Engineer: The target is a FeoA family protein from Clostridia: MLLSMVSLGEIKKIKELRGKDSVKSHLQSLGFLPGEKIEVISENPSGIILLIKSTKIAINKAMANKIVVE

The starting nanobody is: QVQLVETGGGLVQPGGSLRLSCTASGYTGRVVFENWVRQAPGKGLEWLSGIDVRSGSTFYVDSVKGRFTISRDNAKNTLYLQMNSLQPDDTAVYFCAREVAEGGFGIQKYYWGQGTQVTVSS

Structure prediction before any mutation:
């Protein structure tokens, strides 16, 4: 499923990243790696707020659509 | 490192008003979106309002629309929340949250403060 479909408070694991190599590289540098746990901790009109490796990161819907979770 | 500081909370009677302010202790980077969220006792975080810094567009959850007004002073880099017609169920710790540009790609660093207590009680 895409990260954009994950409900508030759910924890998922990253399965794969989509998009251009520059996008994947940037996400990987922030800790977005296969098998890594990710939690949706808040939502707002600009996107979703995630907890990954104890770091809070805000992403918009377009970027959330490039992250496949399971 | 950089801390957001909320001020303006306190004790107020039902029907009263408070104005919250949010400032940063230092430079956070290019702010793209700012938010007010709250947490009532025993409850999770509730997003209330946001402002897109570039466009000036404002957003509200339905329960506060018409009572709360978000605004921002760009020169002072200060976020405000005017809260009117306060009721006991508005009692919570109120946090500001700042989304700062992080290399593009629709990813932002997310900062928030320690919060300010708002108590609405007779």
């Amino acid at each position: 499923m895409l990260l954009s479909m994950v409900s508030l408070g759910e924890i998922k694991k990253i399965k794969e990243l989509r998009g251009k190599d520059s996008v994947k590289s940037h996400l990987q540098s922030l800790g977005f790696l296969p098998g890594e746990k990710i939690e949706v901790i808040s939502e707002n009109p600009s996107g979703i707020i995630l907890l990954i490796k104890s770091t809070k990161i805000a992403i918009n819907k377009a970027m959330a659509n490039k992250i496949v979770v399971e | 490192q950089v801390q957001l500081v909320e001020t303006g909370g306190g004790l107020v009677q039902p029907g009263g008003s408070l104005r919250l302010s949010c400032t940063a202790s230092g430079y956070t980077g290019r702010v793209v979106f700012e938010n007010w969220v709250r947490q009532a006792p025993g409850k999770g975080l509730e997003w209330l309002s946001g402002i897109d810094v570039r466009s000036g567009s404002t957003f509200y959850v339905d329960s506060v629309k018409g009572r709360f007004t978000i605004s921002r002073d760009n020169a002072k880099n200060t976020l405000y929340l005017q809260m009117n017609s306060l009721q006991p169920d508005d009692t919570a710790v109120y946090f500001c949250a700042r989304e700062v540009a992080e290399g593009g790609f629709g990813i932002q660093k997310y900062y928030w403060g320690q919060g300010t207590q708002v108590t609405v009680s007779s």

Analyst: The structures and binding effects here are predictions rather than measurements, and may be mistaken.

Engineer: The binder's F105, in CDR3, rests against target V23, H26 and M63. Is F105L a help, a hindrance, or neither for binding?

Analyst: A predicted hindrance. No reliable bound arrangement emerges, perhaps because leucine covers this helical patch less well than an aromatic ring. The starting design remains our template, the best so far.

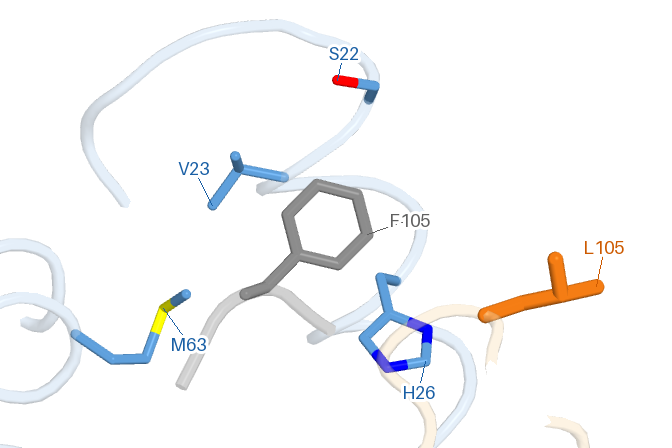
F105L overlaid on the template's pose near target S22, V23, H26 and M63, with the old side chain gray, the new orange and target residues blue. Here and below, any dashes link polar atoms that lie close in one sampled model; the description keeps to bonds found in a majority of the models.

Engineer: In CDR1, binder F33 touches target S46, while binder G106 shares a backbone hydrogen bond with target N60. What's the effect of F33S with G106H?

Analyst: Negative, as modelled. The binder's placement becomes uncertain, and either the lost ring or the added bulk could be responsible.

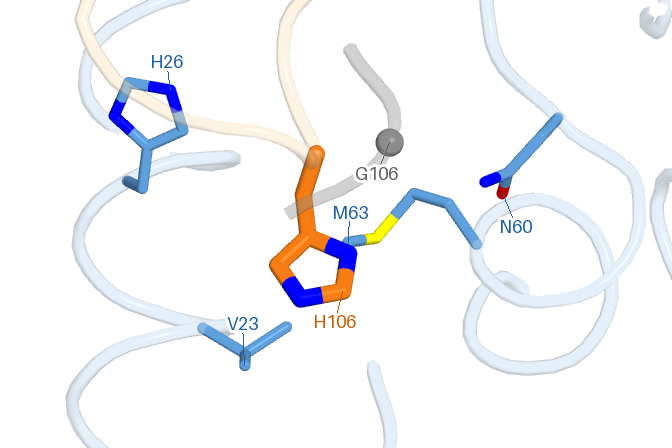
G106H on the template's pose, with target V23, H26, N60 and M63.

Engineer: Binder E99, in CDR3, hydrogen-bonds to target N44 and S46 and lies against A58. Would E99T make a stronger or weaker binder?

Analyst: Weaker, by prediction, with no dependable pose. Threonine is probably too short to reach both partners on that target loop.

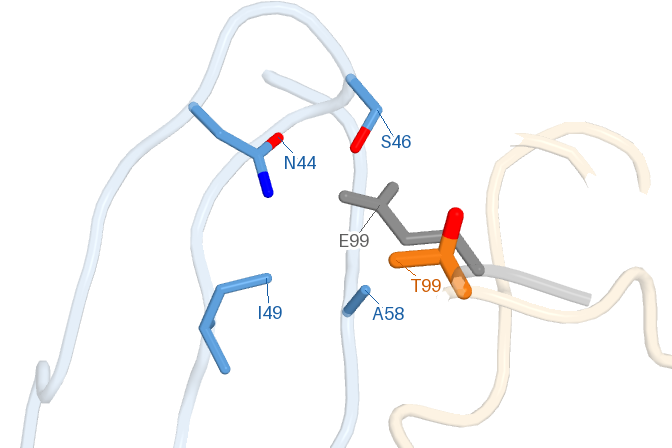
E99T with target N44, S46, I49 and A58.

Engineer: Binder G106 bonds to target N60, and Y110, in CDR3, leans on the target's strand residues I49 and K56. How does G106F with Y110D look?

Analyst: Poor; predicted binding deteriorates and the complex is ill-defined. Phenylalanine may crowd the loop, or aspartate may dislike the nonpolar surface, but the pair doesn't separate these.

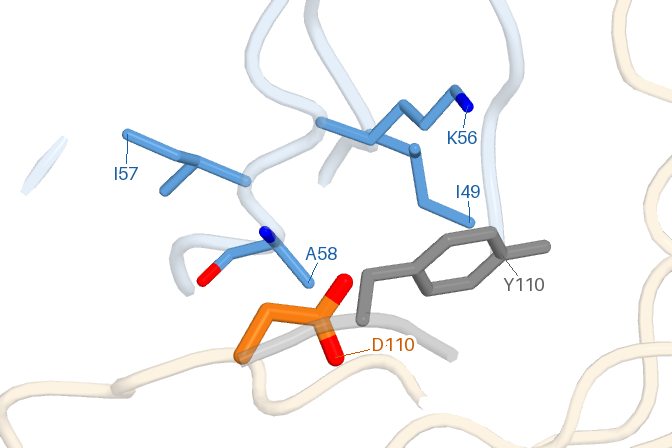
Y110D with target I49, K56, I57 and A58.

Engineer: What is the expected outcome of F33G, removing the ring beside target S46?

Analyst: Probably diminished binding. The model finds no convincing placement, suggesting that the ring supports the contact with the target loop or steadies CDR1.

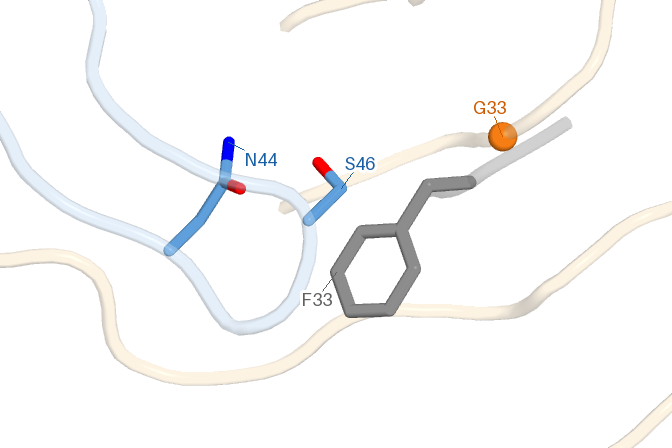
F33G with target N44 and S46.

Engineer: What's your verdict on Y110N alone, replacing the tyrosine against target I49 and K56?

Analyst: A hindrance, in the prediction, and the pose is unresolved. A small polar amide is probably a poor partner for isoleucine and lysine's hydrocarbon stem.

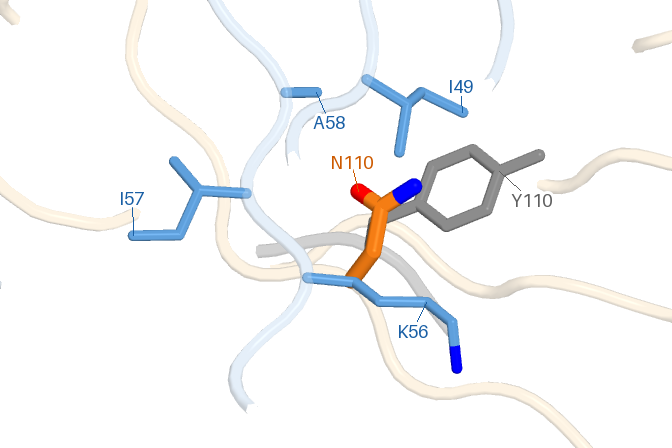
Y110N with target I49, K56, I57 and A58.

Engineer: Binder G106 and Q108 pair their backbones with target N60 and A58, respectively. What's the effect of G106S with Q108L?

Analyst: Negative, as computed, with no trustworthy docking. Both replacements can still form backbone bonds, so altered loop shape is a possible cause, though neither substitution is isolated.

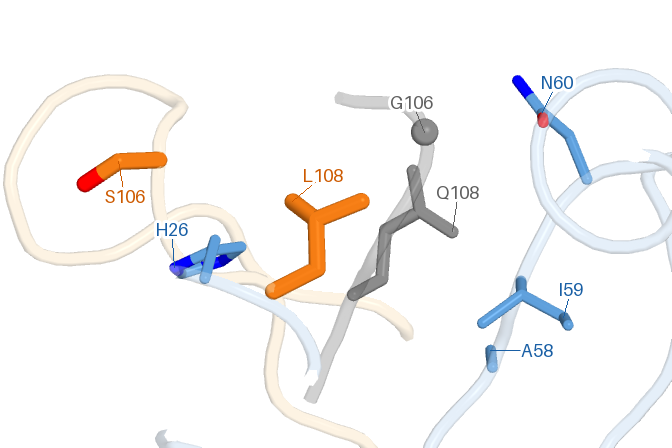
G106S and Q108L on the template's pose, with target H26, A58, I59 and N60.

Engineer: Back to binder E99, which bonds to target N44 and S46 and touches A58. Would E99Q be stronger or weaker?

Analyst: Stronger, by prediction, and this design becomes the template. Glutamine keeps those same contacts. It preserves the reach that threonine lacks, and its neutral amide probably costs less to bury than glutamate's charge.

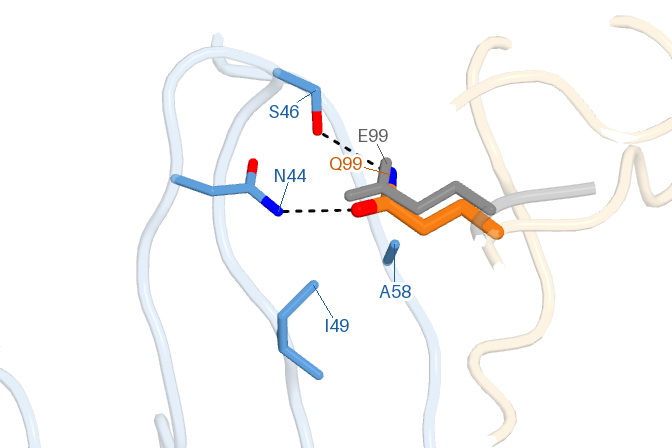
E99Q with target N44, S46, I49 and A58.

Engineer: Binder E102, in CDR3, makes a backbone hydrogen bond to target H26 and touches L30. How does E102Y look?

Analyst: Unremarkable, with modelled binding about the same. Tyrosine still touches target L30, but the hydrogen bond disappears. Its ring may compensate, or the bond may matter little. The template stays.

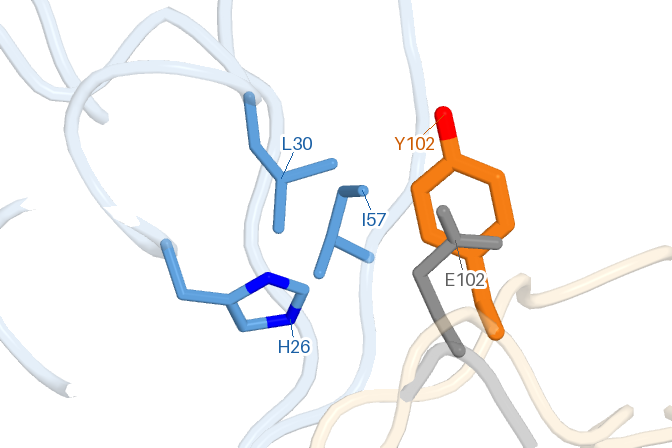
E102Y with target H26, L30 and I57.

Engineer: What is the expected outcome of Q108R, where the binder's backbone pairs with target A58?

Analyst: Probably greatly diminished binding, with no credible bound pose. The original backbone contact doesn't explain so large a loss, though arginine's length or charge may be hard to accommodate beside the target strand.

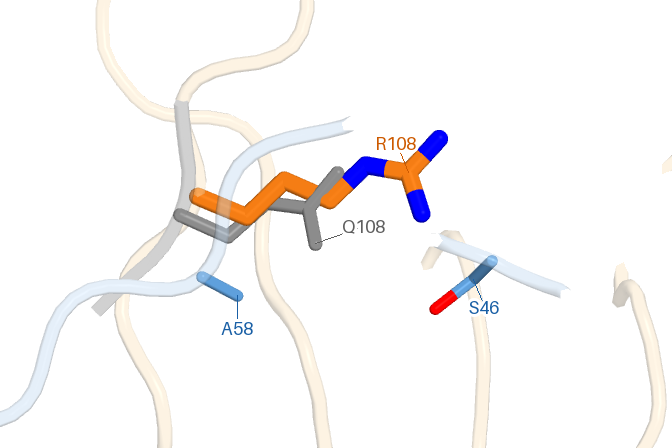
Q108R with target S46 and A58.

Engineer: Binder E102 contacts target H26 and L30, while binder K109 only grazes target K56 and I57. Is E102D with K109R a help, a hindrance, or neither?

Analyst: A predicted help, and both enter the template. D102 keeps the backbone bond to target H26 but leaves L30, while R109 brushes target L30, T55, K56 and I57. These light contacts don't clearly explain the gain, and neither substitution can take sole credit.

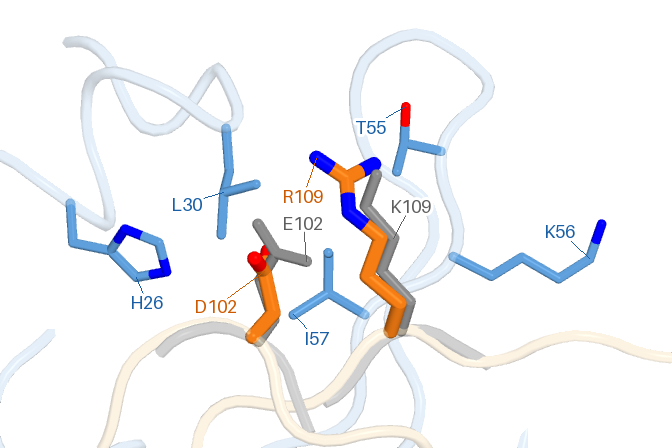
E102D and K109R with target H26, L30, T55, K56 and I57.

Engineer: In this template, binder F105 sits against target V23. What's the effect of F105Y?

Analyst: Neutral, as modelled. Tyrosine keeps that contact and adds a hydrogen bond to target S22, which may merely replace one to water. The shared ring seems to be what counts, and the template keeps phenylalanine.

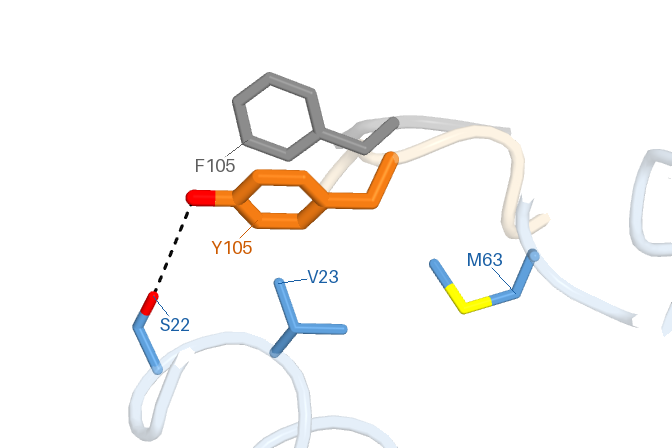
F105Y with target S22, V23 and M63.

Engineer: Binder Y110 lies against target I49 and K56 and pairs with the K56 backbone. Would Y110V be stronger or weaker?

Analyst: Stronger, by prediction, so it joins the template. Valine keeps those contacts and adds target I57 and A58, while the binder's framework W112 now reaches target I49. Valine is nonpolar and favors strand geometry, which may be why it suits a position where asparagine, in an earlier template, does not.

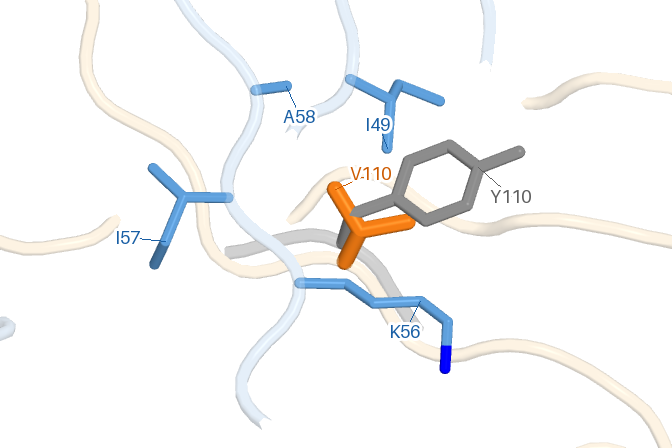
Y110V with target I49, K56, I57 and A58.

Engineer: Binder G103, in CDR3, just skims target H26. How does G103E look?

Analyst: Poor; computed binding deteriorates. Glutamate also only skims H26. Elsewhere, binder D102 loses its backbone bond to that histidine, and binder I107 gains contact with target L30. Replacing the flexible glycine may shift the loop unfavorably.

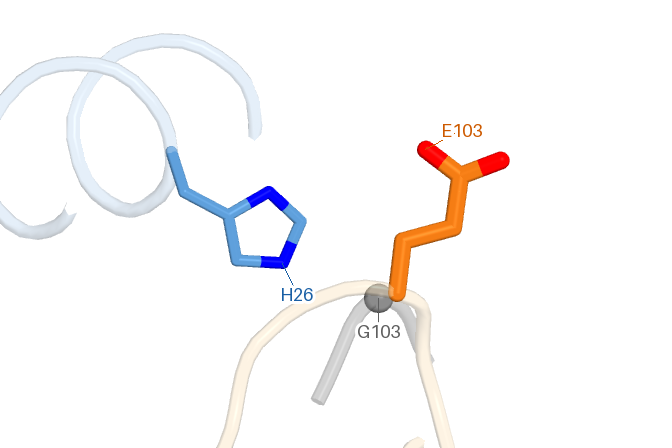
G103E with target H26.

Engineer: Binder F105 now touches target V23 and H26, and binder Q108 pairs with target A58. What is the expected outcome of F105W with Q108L?

Analyst: Probably much diminished binding. W105 leaves those partners and scarcely reaches target M63. L108 keeps the backbone bond and nestles against target A58, and binder G106 gains a backbone bond with target N60. Tryptophan may be too bulky for the helical patch, but Q108L appears in another unfavorable pair, so the blame is unsettled.

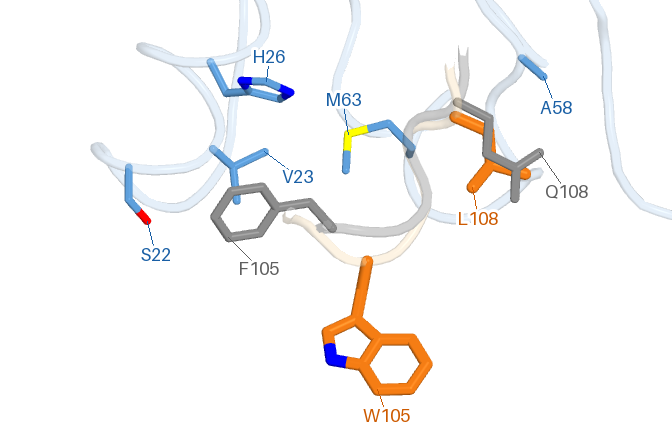
F105W and Q108L with target S22, V23, H26, A58 and M63.

Engineer: Binder R109 lightly brushes target T55, K56 and I57. What's your verdict on R109Y?

Analyst: A predicted hindrance. Tyrosine settles against target L30 and I57, and binder I107 also gains L30, but target H26 loses both its backbone bond from binder D102 and its contact with I107. The ring may draw CDR3 away from the histidine.

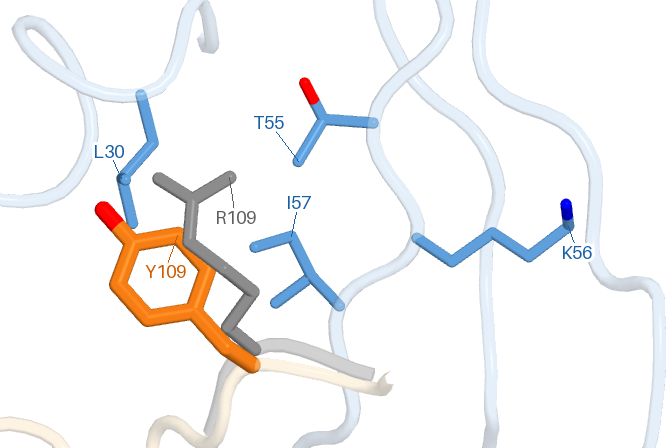
R109Y with target L30, T55, K56 and I57.

Engineer: Which design comes out best overall?

Analyst: The template carrying E99Q, E102D, K109R and Y110V, which has a confidently modelled interface and is predicted to bind far better than the start: QVQLVETGGGLVQPGGSLRLSCTASGYTGRVVFENWVRQAPGKGLEWLSGIDVRSGSTFYVDSVKGRFTISRDNAKNTLYLQMNSLQPDDTAVYFCARQVADGGFGIQRVYWGQGTQVTVSS

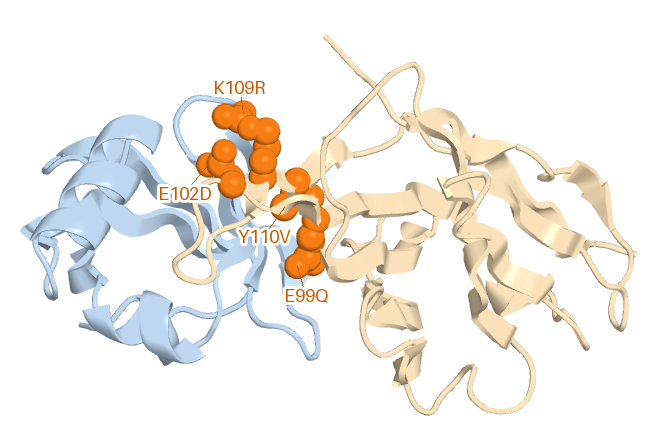
The final complex, with the target pale blue, the binder pale orange and side chains that differ from the start as orange spheres.

Engineer: What does this target want from a binder?

Analyst: The predictions favor a neutral, glutamine-length hydrogen-bonding side chain at binder position 99, facing target N44 and S46. Binder F33, N35, W47 and F59 also hold that target loop.

Along the target strands, they favor backbone pairing from binder Q108 and V110 to target A58 and K56, with compact, nonpolar V110 and framework W112 covering target I49. On the helices, they favor phenylalanine or tyrosine at binder 105 against target V23, binder I107 against target H26, L27 and M63, and binder D102 bonded to target H26, with D102 and R109 supported only as a pair.

They argue against stripping the binder's ring at 33, shortening 99, or placing glutamate at 103, leucine at 105, arginine at 108, tyrosine at 109 or a small polar residue at 110. F105W, Q108L and replacements of G106 also look risky, though that evidence comes only from paired substitutions.